# Designing a minibinder for a DUF4375 protein

A phenylalanine, set beside an arginine on a helix, is the landmark of this site on a DUF4375 domain-containing protein from a Gammaproteobacteria bacterium. The binder is a helical miniprotein of 94 residues. All structures and changes in binding described here are computed, and none has been checked by measurement.

Target sequence: MCAGGAFPATVGGRSKSSLAGKETPVDAALARALVEALQAEVNNGGFEQFFFNSAGDRTRETIEALSAIGAPHTASIVGRAAAKFPGGLPPEDRFARQRLLLDRVSPDSDAFSEEDAAFLEHREDLEALVSKYAG

Starting binder: SLFAEAYEEAKEFFEEVLGLSEEEAEEKARKLLKKLKRLSLIELAEAAEAAGFDVDSLVNKMETDEQIDKFLEENEEAARKSLEQNLERYKERQ

Structure prediction before any mutation:
């Protein structure tokens, strides 16, 4: 019924104003999908890969999902990486984001070295947190 | 092959110009080639946009290394020129 935010074809790619403020819980299926995409991309190719690929389209929502599942350290890492984009967040438009990433944010492919290293320490067990959140 | 030439030139640069060990040069050349492929994809996408194609549809299909490699191989002449130019720009900035 209210599962409209769990799939890529939903309004998830467009920011919605918070109608109930910050009290609506992040959908469990959406949180799982966003966190799994983050892990797949960063574990394979770092934050440069995450922002280059479609997972980066929903960076803000990914940070929110990390906070919701109880991963504030990882949320902070992603937030610091995202803040390196002009305006404080990567553009949702993928081609615009890719050009900005390669031309300005990480022209030498080393902009995210600290965040990559911190993420790969796996201080928070994201798989366990997602599973607990999803119930 | 298209990518082997760029890889070997990058490795040679890291070893001979920057003085890195072979192991370090191999790792950096592999990472640099991955970056150069992405730059070449975006450069070719920009050219396609100028020719009137829908670049969002194009780039949405190019996420994995295999997908990017296939696209560049299917456009080998333009990809080779782009890779060579991007590698040269990288080397000049070092």
């Amino acid at each position: 019924m209210c599962a409209g935010g769990a799939f890529p074809a939903t309004v998830g790619g467009r920011s919605k104003s918070s109608l109930a403020g910050k009290e609506t819980p992040v959908d469990a299926a959406l949180a799982r999908a966003l966190v799994e995409a983050l892990q797949a991309e960063v574990n394979n190719g770092g934050f440069e890969q995450f922002f280059f690929n479609s997972a980066g389209d929903r960076t803000r929502e990914t940070i929110e999902a990390l906070s919701a599942i109880g991963a504030p350290h990882t949320a902070s890492i992603v937030g610091r990486a995202a803040a390196k984009f002009p305006g404080g967040l990567p553009p949702e438009d993928r081609f615009a984001r890719q050009r900005l990433l390669l031309d300005r944010v990480s022209p030498d492919s080393d902009a995210f070295s600290e965040e990559d290293a911190a993420f790969l320490e796996h201080r928070e067990d994201l798989e366990a947190l997602v599973s607990k959140y999803a119930g | 092959s298209l990518f082997a030439e760029a890889y070997e030139e990058a490795k040679e640069f890291f070893e001979e110009v920057l003085g890195l060990s072979e192991e370090e040069a191999e790792e950096k050349a592999r990472k640099l080639l991955k970056k150069l492929k992405r730059l070449s994809l975006i450069e070719l996408a920009e050219a396609a946009e100028a020719a009137g194609f829908d670049v969002d549809s194009l780039v949405n299909k190019m996420e994995t290394d295999e997908q990017i490699d296939k696209f560049l191989e299917e456009n080998e002449e333009a990809a080779r020129k782009s890779l060579e130019q991007n590698l040269e720009r990288y080397k000049e900035r070092q």

That phenylalanine is the target's Phe95. Every mutation is in the binder, and each variant is compared with the reference, the best design so far.

## Helix 2 and the loop after helix 3

How does I42S/E49Y, on helix 2, fare? Predicted binding is greatly reduced. Ile42 packs against target Phe52, Phe95 and Gln98, whereas serine only hydrogen-bonds to Gln98. Position 49 grazes Phe95 either way, so lost hydrophobic packing is the likelier cause.

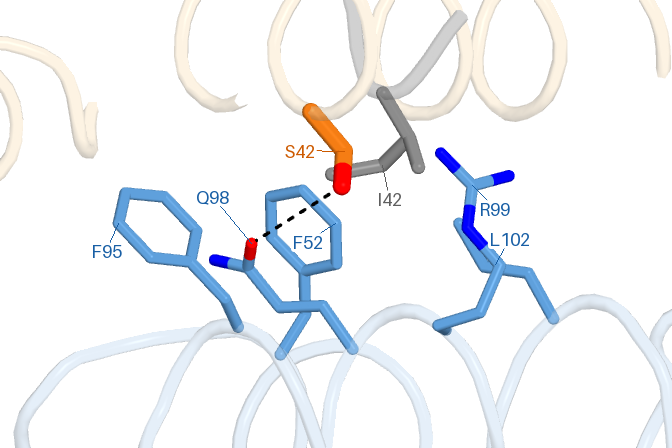
I42S near target Phe52, Phe95 and Gln98, with the old side chain gray, the new one orange and target residues blue. The close-ups each come from a single predicted structure, whose polar contacts are dashed; the text goes by what most predictions agree on, which may be fewer bonds.

What does K34H/R93Y, on helices 2 and 5, do? It ranks worse. His34 keeps the lysine's hydrogen bond to target Gln49, but Tyr93 cannot replace the arginine's salt bridge to target Asp108. Both mutations remove positive charge, and either could be responsible.

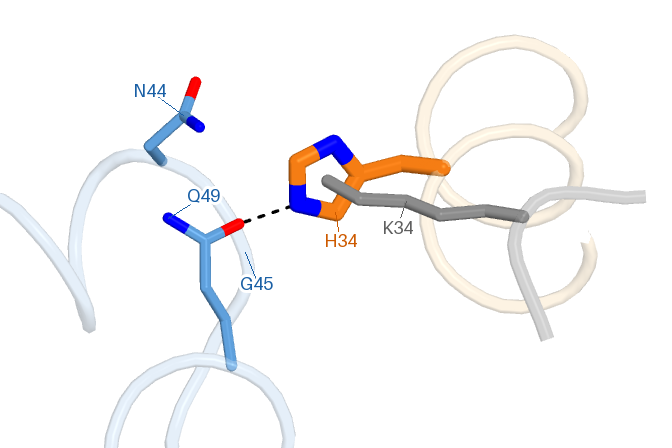
K34H beside target Asn44, Gly45 and Gln49.

What follows from M62N/E63M in the loop? The variant comes out behind in the prediction. Met62's backbone hydrogen bond to target Arg94 goes, as do Glu63's salt bridge to Arg94 and hydrogen bonds to target Ser54. Neither replacement finds a steady partner, and the binder shifts.

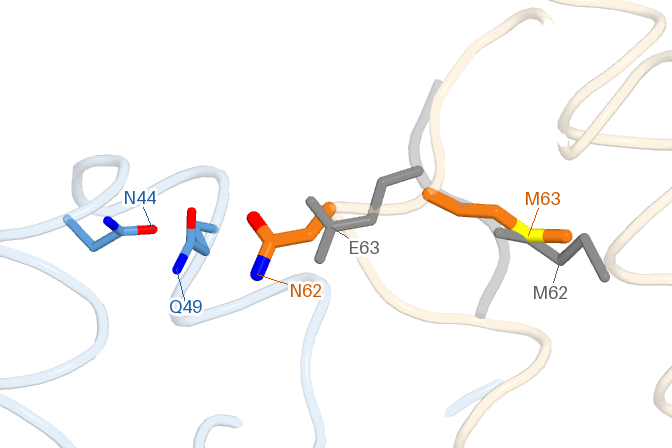
M62N/E63M with target Asn44 and Gln49, the old binder laid onto the new pose.

How does R38D, on helix 2, compare? It is computed to be highly unfavorable. Arg38 lies against target Gln49 and Phe52, while the short aspartate only brushes target Leu102, and the binder moves. Losing both reach and positive charge near target Glu48 probably hurts.

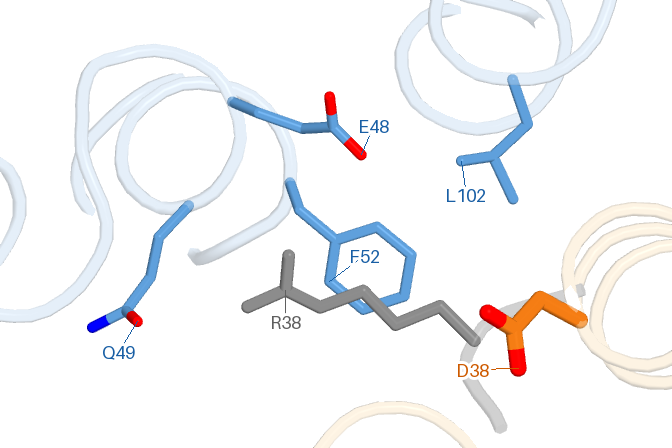
R38D among target Glu48, Gln49, Phe52 and Leu102.

What about K34E, one turn earlier? A much weaker binder is expected. Glutamate loses the hydrogen bond to target Gln49, and binder Leu41 comes away from target Phe52. Negative charge may suit this already acidic target poorly here.

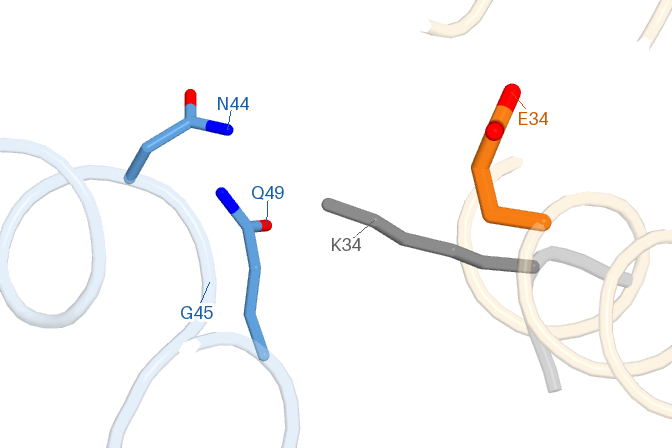
K34E beside target Asn44, Gly45 and Gln49.

Where does E63Q/Q94N, in the loop and at the binder's C-terminus, rank? It ranks worse. Gln63 only skims target Asn53, Ser54 and Arg94, and Asn94 gives up a faint contact with target Asp108.

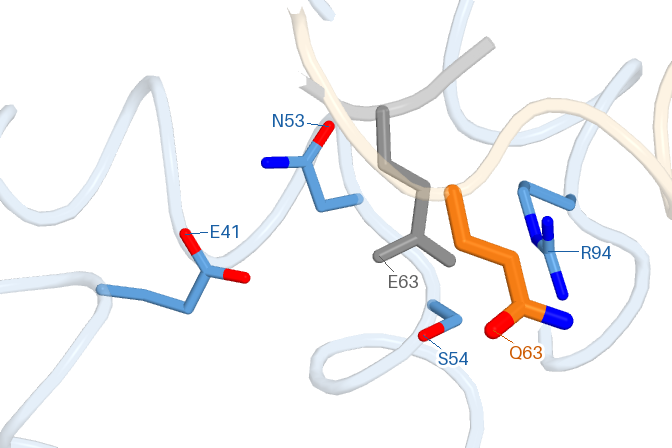
E63Q with target Glu41, Asn53, Ser54 and Arg94.

And E63Q alone? Predicted binding is reduced, so this mutation is enough to cause a drop. The amide relieves a like-charge encounter with target Glu41 but forfeits the salt bridge to target Arg94 and the hydrogen bonds to Ser54, apparently a poor trade.

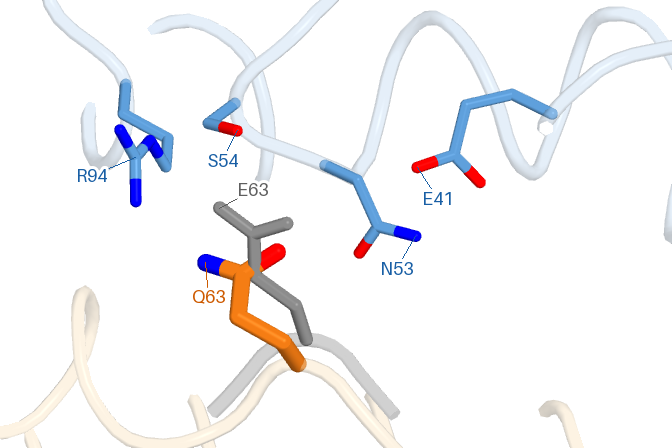
The single mutation E63Q with target Glu41, Asn53, Ser54 and Arg94.

What happens with I42K/E63V? It falls far behind in the prediction. The complex cannot be modelled reliably, so the new contacts are unknown. Putting a charge in a hydrophobic patch and stripping the loop of a polar group are both plausible causes.

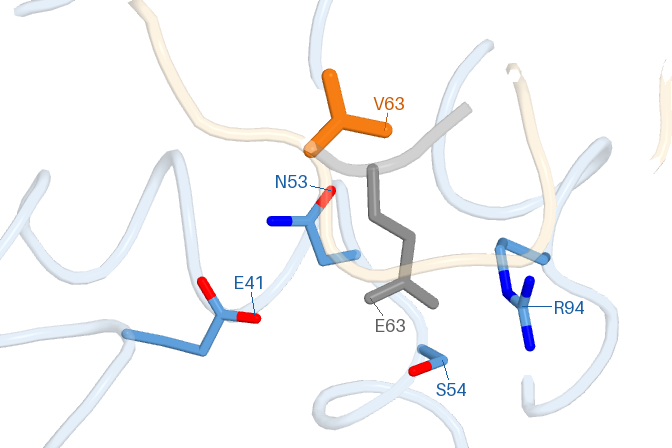
E63V with target Glu41, Asn53, Ser54 and Arg94.

## Helices 2 and 3 around target Phe95

How does E49Y/V55Y perform? Predicted binding is essentially unchanged. Tyr55 packs on target Phe95, as valine does, and adds a hydrogen bond to target Gln98, while Tyr49 has no steady contact. Binder Ile42 and Val59 lose touch with Phe95, perhaps cancelling the gain.

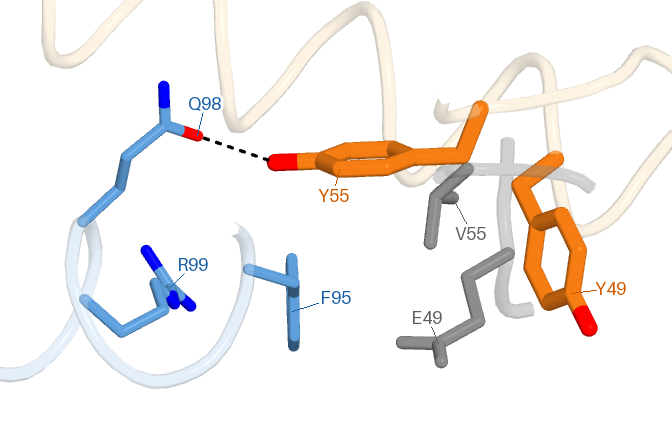
E49Y/V55Y near target Phe95, Gln98 and Arg99.

What is the effect of I42F/E46M? It is computed to be unfavorable. In a shifted pose, Phe42 meets target Arg94 and Phe95 but leaves Phe52 and Gln98. Met46 packs on Phe95 like the glutamate before it. The ring may fit poorly where isoleucine sits.

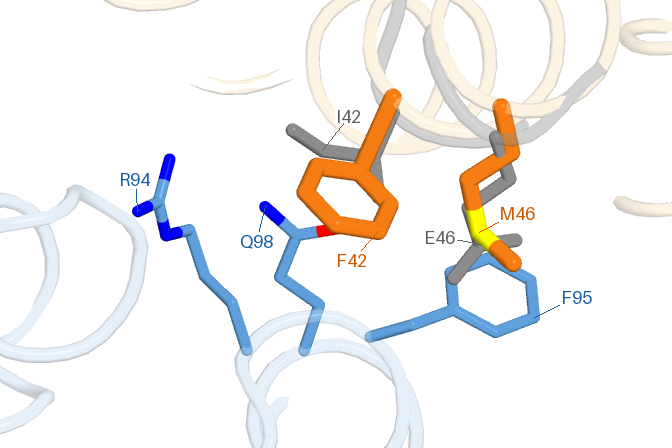
I42F/E46M with target Arg94, Phe95 and Gln98, the old binder laid onto the new pose.

What does L39E/V59L bring? Predicted binding is greatly improved, and this variant becomes the reference. Glu39 still rests on target Leu102, which binder Ile42 now also reaches. Leu59 keeps the backbone hydrogen bond to target Arg94 and the packing on Phe95. Its extra carbon may fill the space better, though the contacts change little and neither mutation is tested alone.

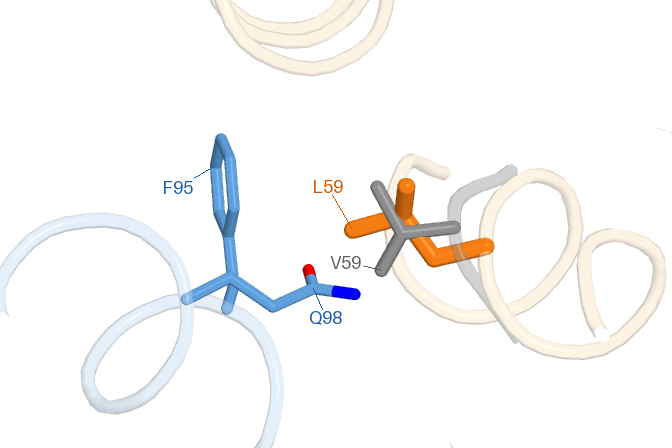
V59L beside target Phe95 and Gln98.

How does I42V/M62D compare with this reference? It ranks far worse. The smaller Val42 retains target Phe52 and Gln98 but loses Phe95 and Leu102. Asp62 loses the backbone bond to target Arg94 and brings negative charge near target Glu41. Both could contribute.

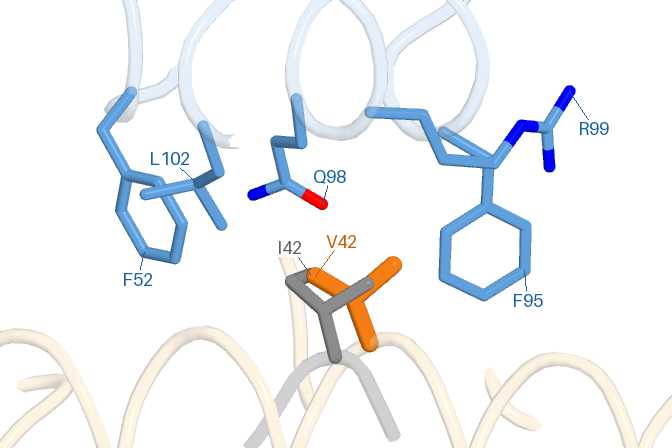
I42V among target Phe52, Phe95, Gln98, Arg99 and Leu102.

## The loop and the polar rim

What does M62I do? It comes out level in the prediction and is not kept. The hydrogen bond to target Arg94 survives, as it comes from the backbone. Binder Lys34's bond to target Gln49 disappears at no evident cost, so that bond alone is unlikely to explain the K34E result.

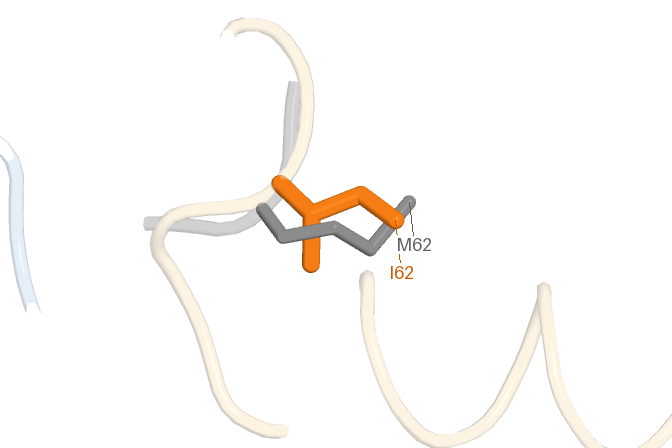
M62I, with no target residue close enough to be drawn.

How about E39Q/I68V, on helices 2 and 4? It ranks about the same, and the reference stands. Gln39 packs on target Leu102 as glutamate does, and Val68 drops a marginal contact with target Phe52. Position 39 seems not to need its charge.

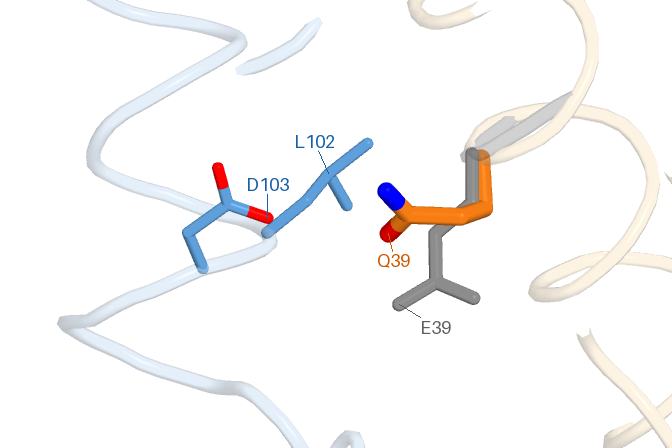
E39Q beside target Leu102 and Asp103.

What comes of E63R? A stronger binder is expected, and it becomes the reference. Arginine gives up target Ser54 and Arg94 but turns the repulsion from target Glu41 into a salt bridge. The pose shifts, pairing binder Glu46 with target Arg99 and bonding binder Lys31's backbone to target Ser109. Unlike the neutral replacements, arginine supplies a new ion pair, which may explain the difference.

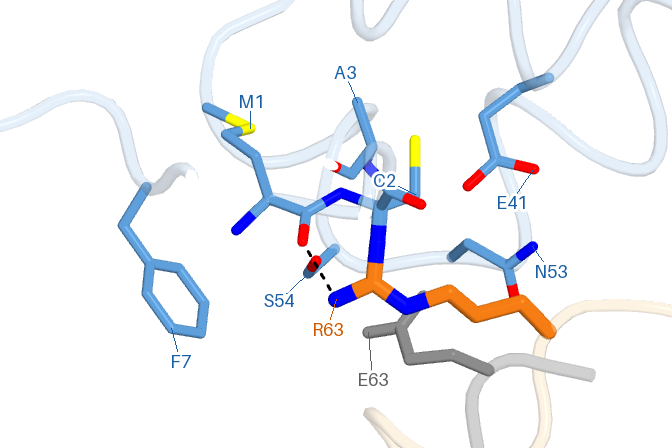
E63R with target Glu41, Asn53, Ser54 and nearby N-terminal residues.

How does R38A fare on this background? Predicted binding is sharply reduced. Alanine still touches target Phe52 and Leu102, but offers far less surface and no charge, and binder Lys31 loses its bond to target Ser109.

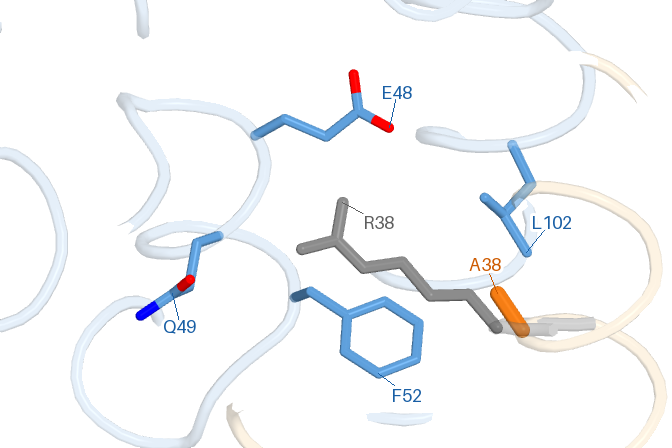
R38A among target Glu48, Gln49, Phe52 and Leu102.

Where does V17E/E46Q, on helices 1 and 2, land? Predicted binding is about unchanged, so the reference stays. Position 17 has no steady target contact either way. Gln46 still packs on target Phe95 and swaps the salt bridge to target Arg99 for a hydrogen bond, apparently an adequate substitute.

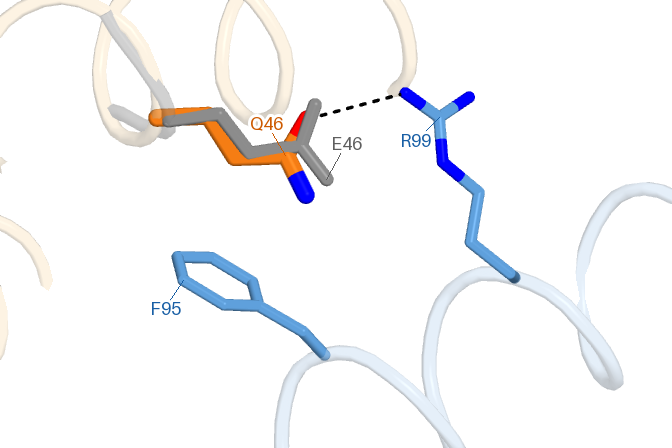
E46Q beside target Phe95 and Arg99.

## Packing at target Phe52 and Phe95

What does R38L give? It is computed to be strongly unfavorable. Leucine packs on target Phe52 and Leu102, yet binder Lys31 loses its bond to target Ser109, and Lys35 loses contacts with Leu102 and Pro107. Together with aspartate and alanine, this suggests that arginine's length or charge matters beyond simple packing.

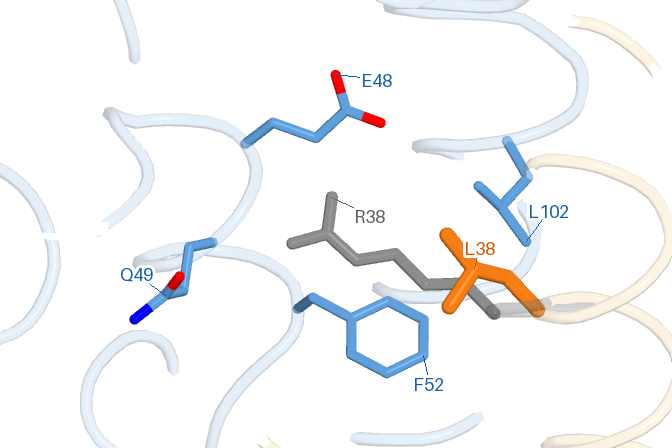
R38L among target Glu48, Gln49, Phe52 and Leu102.

How does L59V/M62L rank? Far worse. Leu59 packs on target Arg94 and Phe95, whereas valine holds Arg94 but no longer reaches Phe95. Position 62 only brushes target Asn53 with either residue. Since M62I is tolerated, the shorter side chain at 59 is the likelier cause, though it is not isolated.

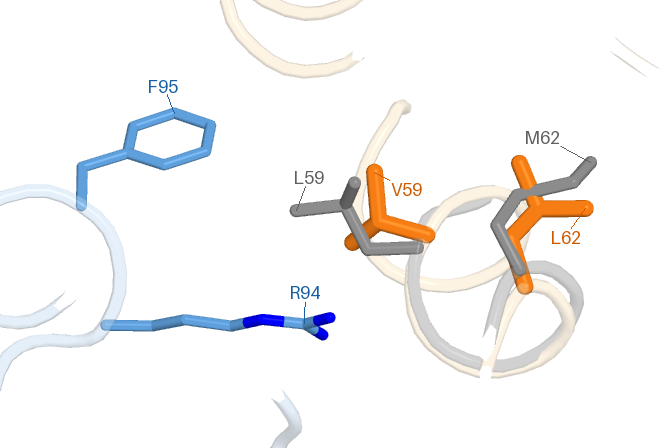
L59V/M62L near target Arg94 and Phe95.

## What this target wants from a binder

The best design carries L39E/V59L/E63R. It ranks far better than the start, and its interface is modelled with confidence.

Final binder: SLFAEAYEEAKEFFEEVLGLSEEEAEEKARKLLKKLKRESLIELAEAAEAAGFDVDSLLNKMRTDEQIDKFLEENEEAARKSLEQNLERYKERQ

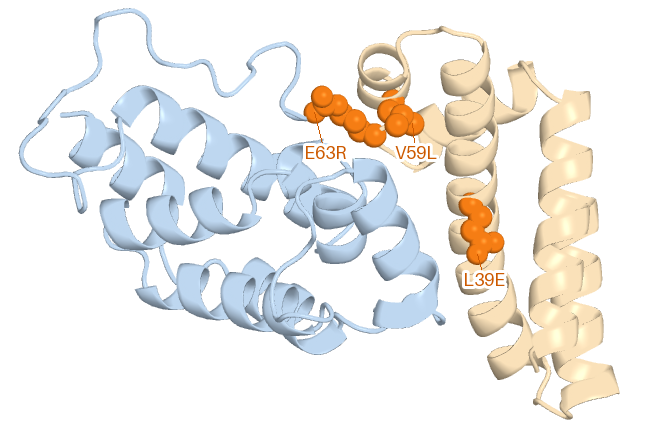
The final complex, with the target pale blue, the binder pale orange and side chains that differ from the start as orange spheres.

The predictions favor close hydrophobic packing on the target's phenylalanines. Binder Leu41 and Ile42 cover Phe52, while Ala45, Val55, Leu59 and the stem of Glu46 surround Phe95. Isoleucine looks best at 42 and leucine at 59, although that evidence comes from paired mutations.

Around this core, they favor arginine at binder position 38, lying across target Phe52 and Leu102, and at 63, pairing with target Glu41. Lys34 is best retained, and Lys31 and Lys35 hold the target loop at Pro107 and Ser109. Binder positions 39 and 46 accept glutamate or glutamine, and 62 accepts methionine or isoleucine.

The predictions count against acidic residues at 34 and 38, shorter hydrophobic residues at 38 and the neutral replacements tried at 63. Less certainly, they also disfavor aspartate at 62 and smaller, aromatic or charged side chains at 42.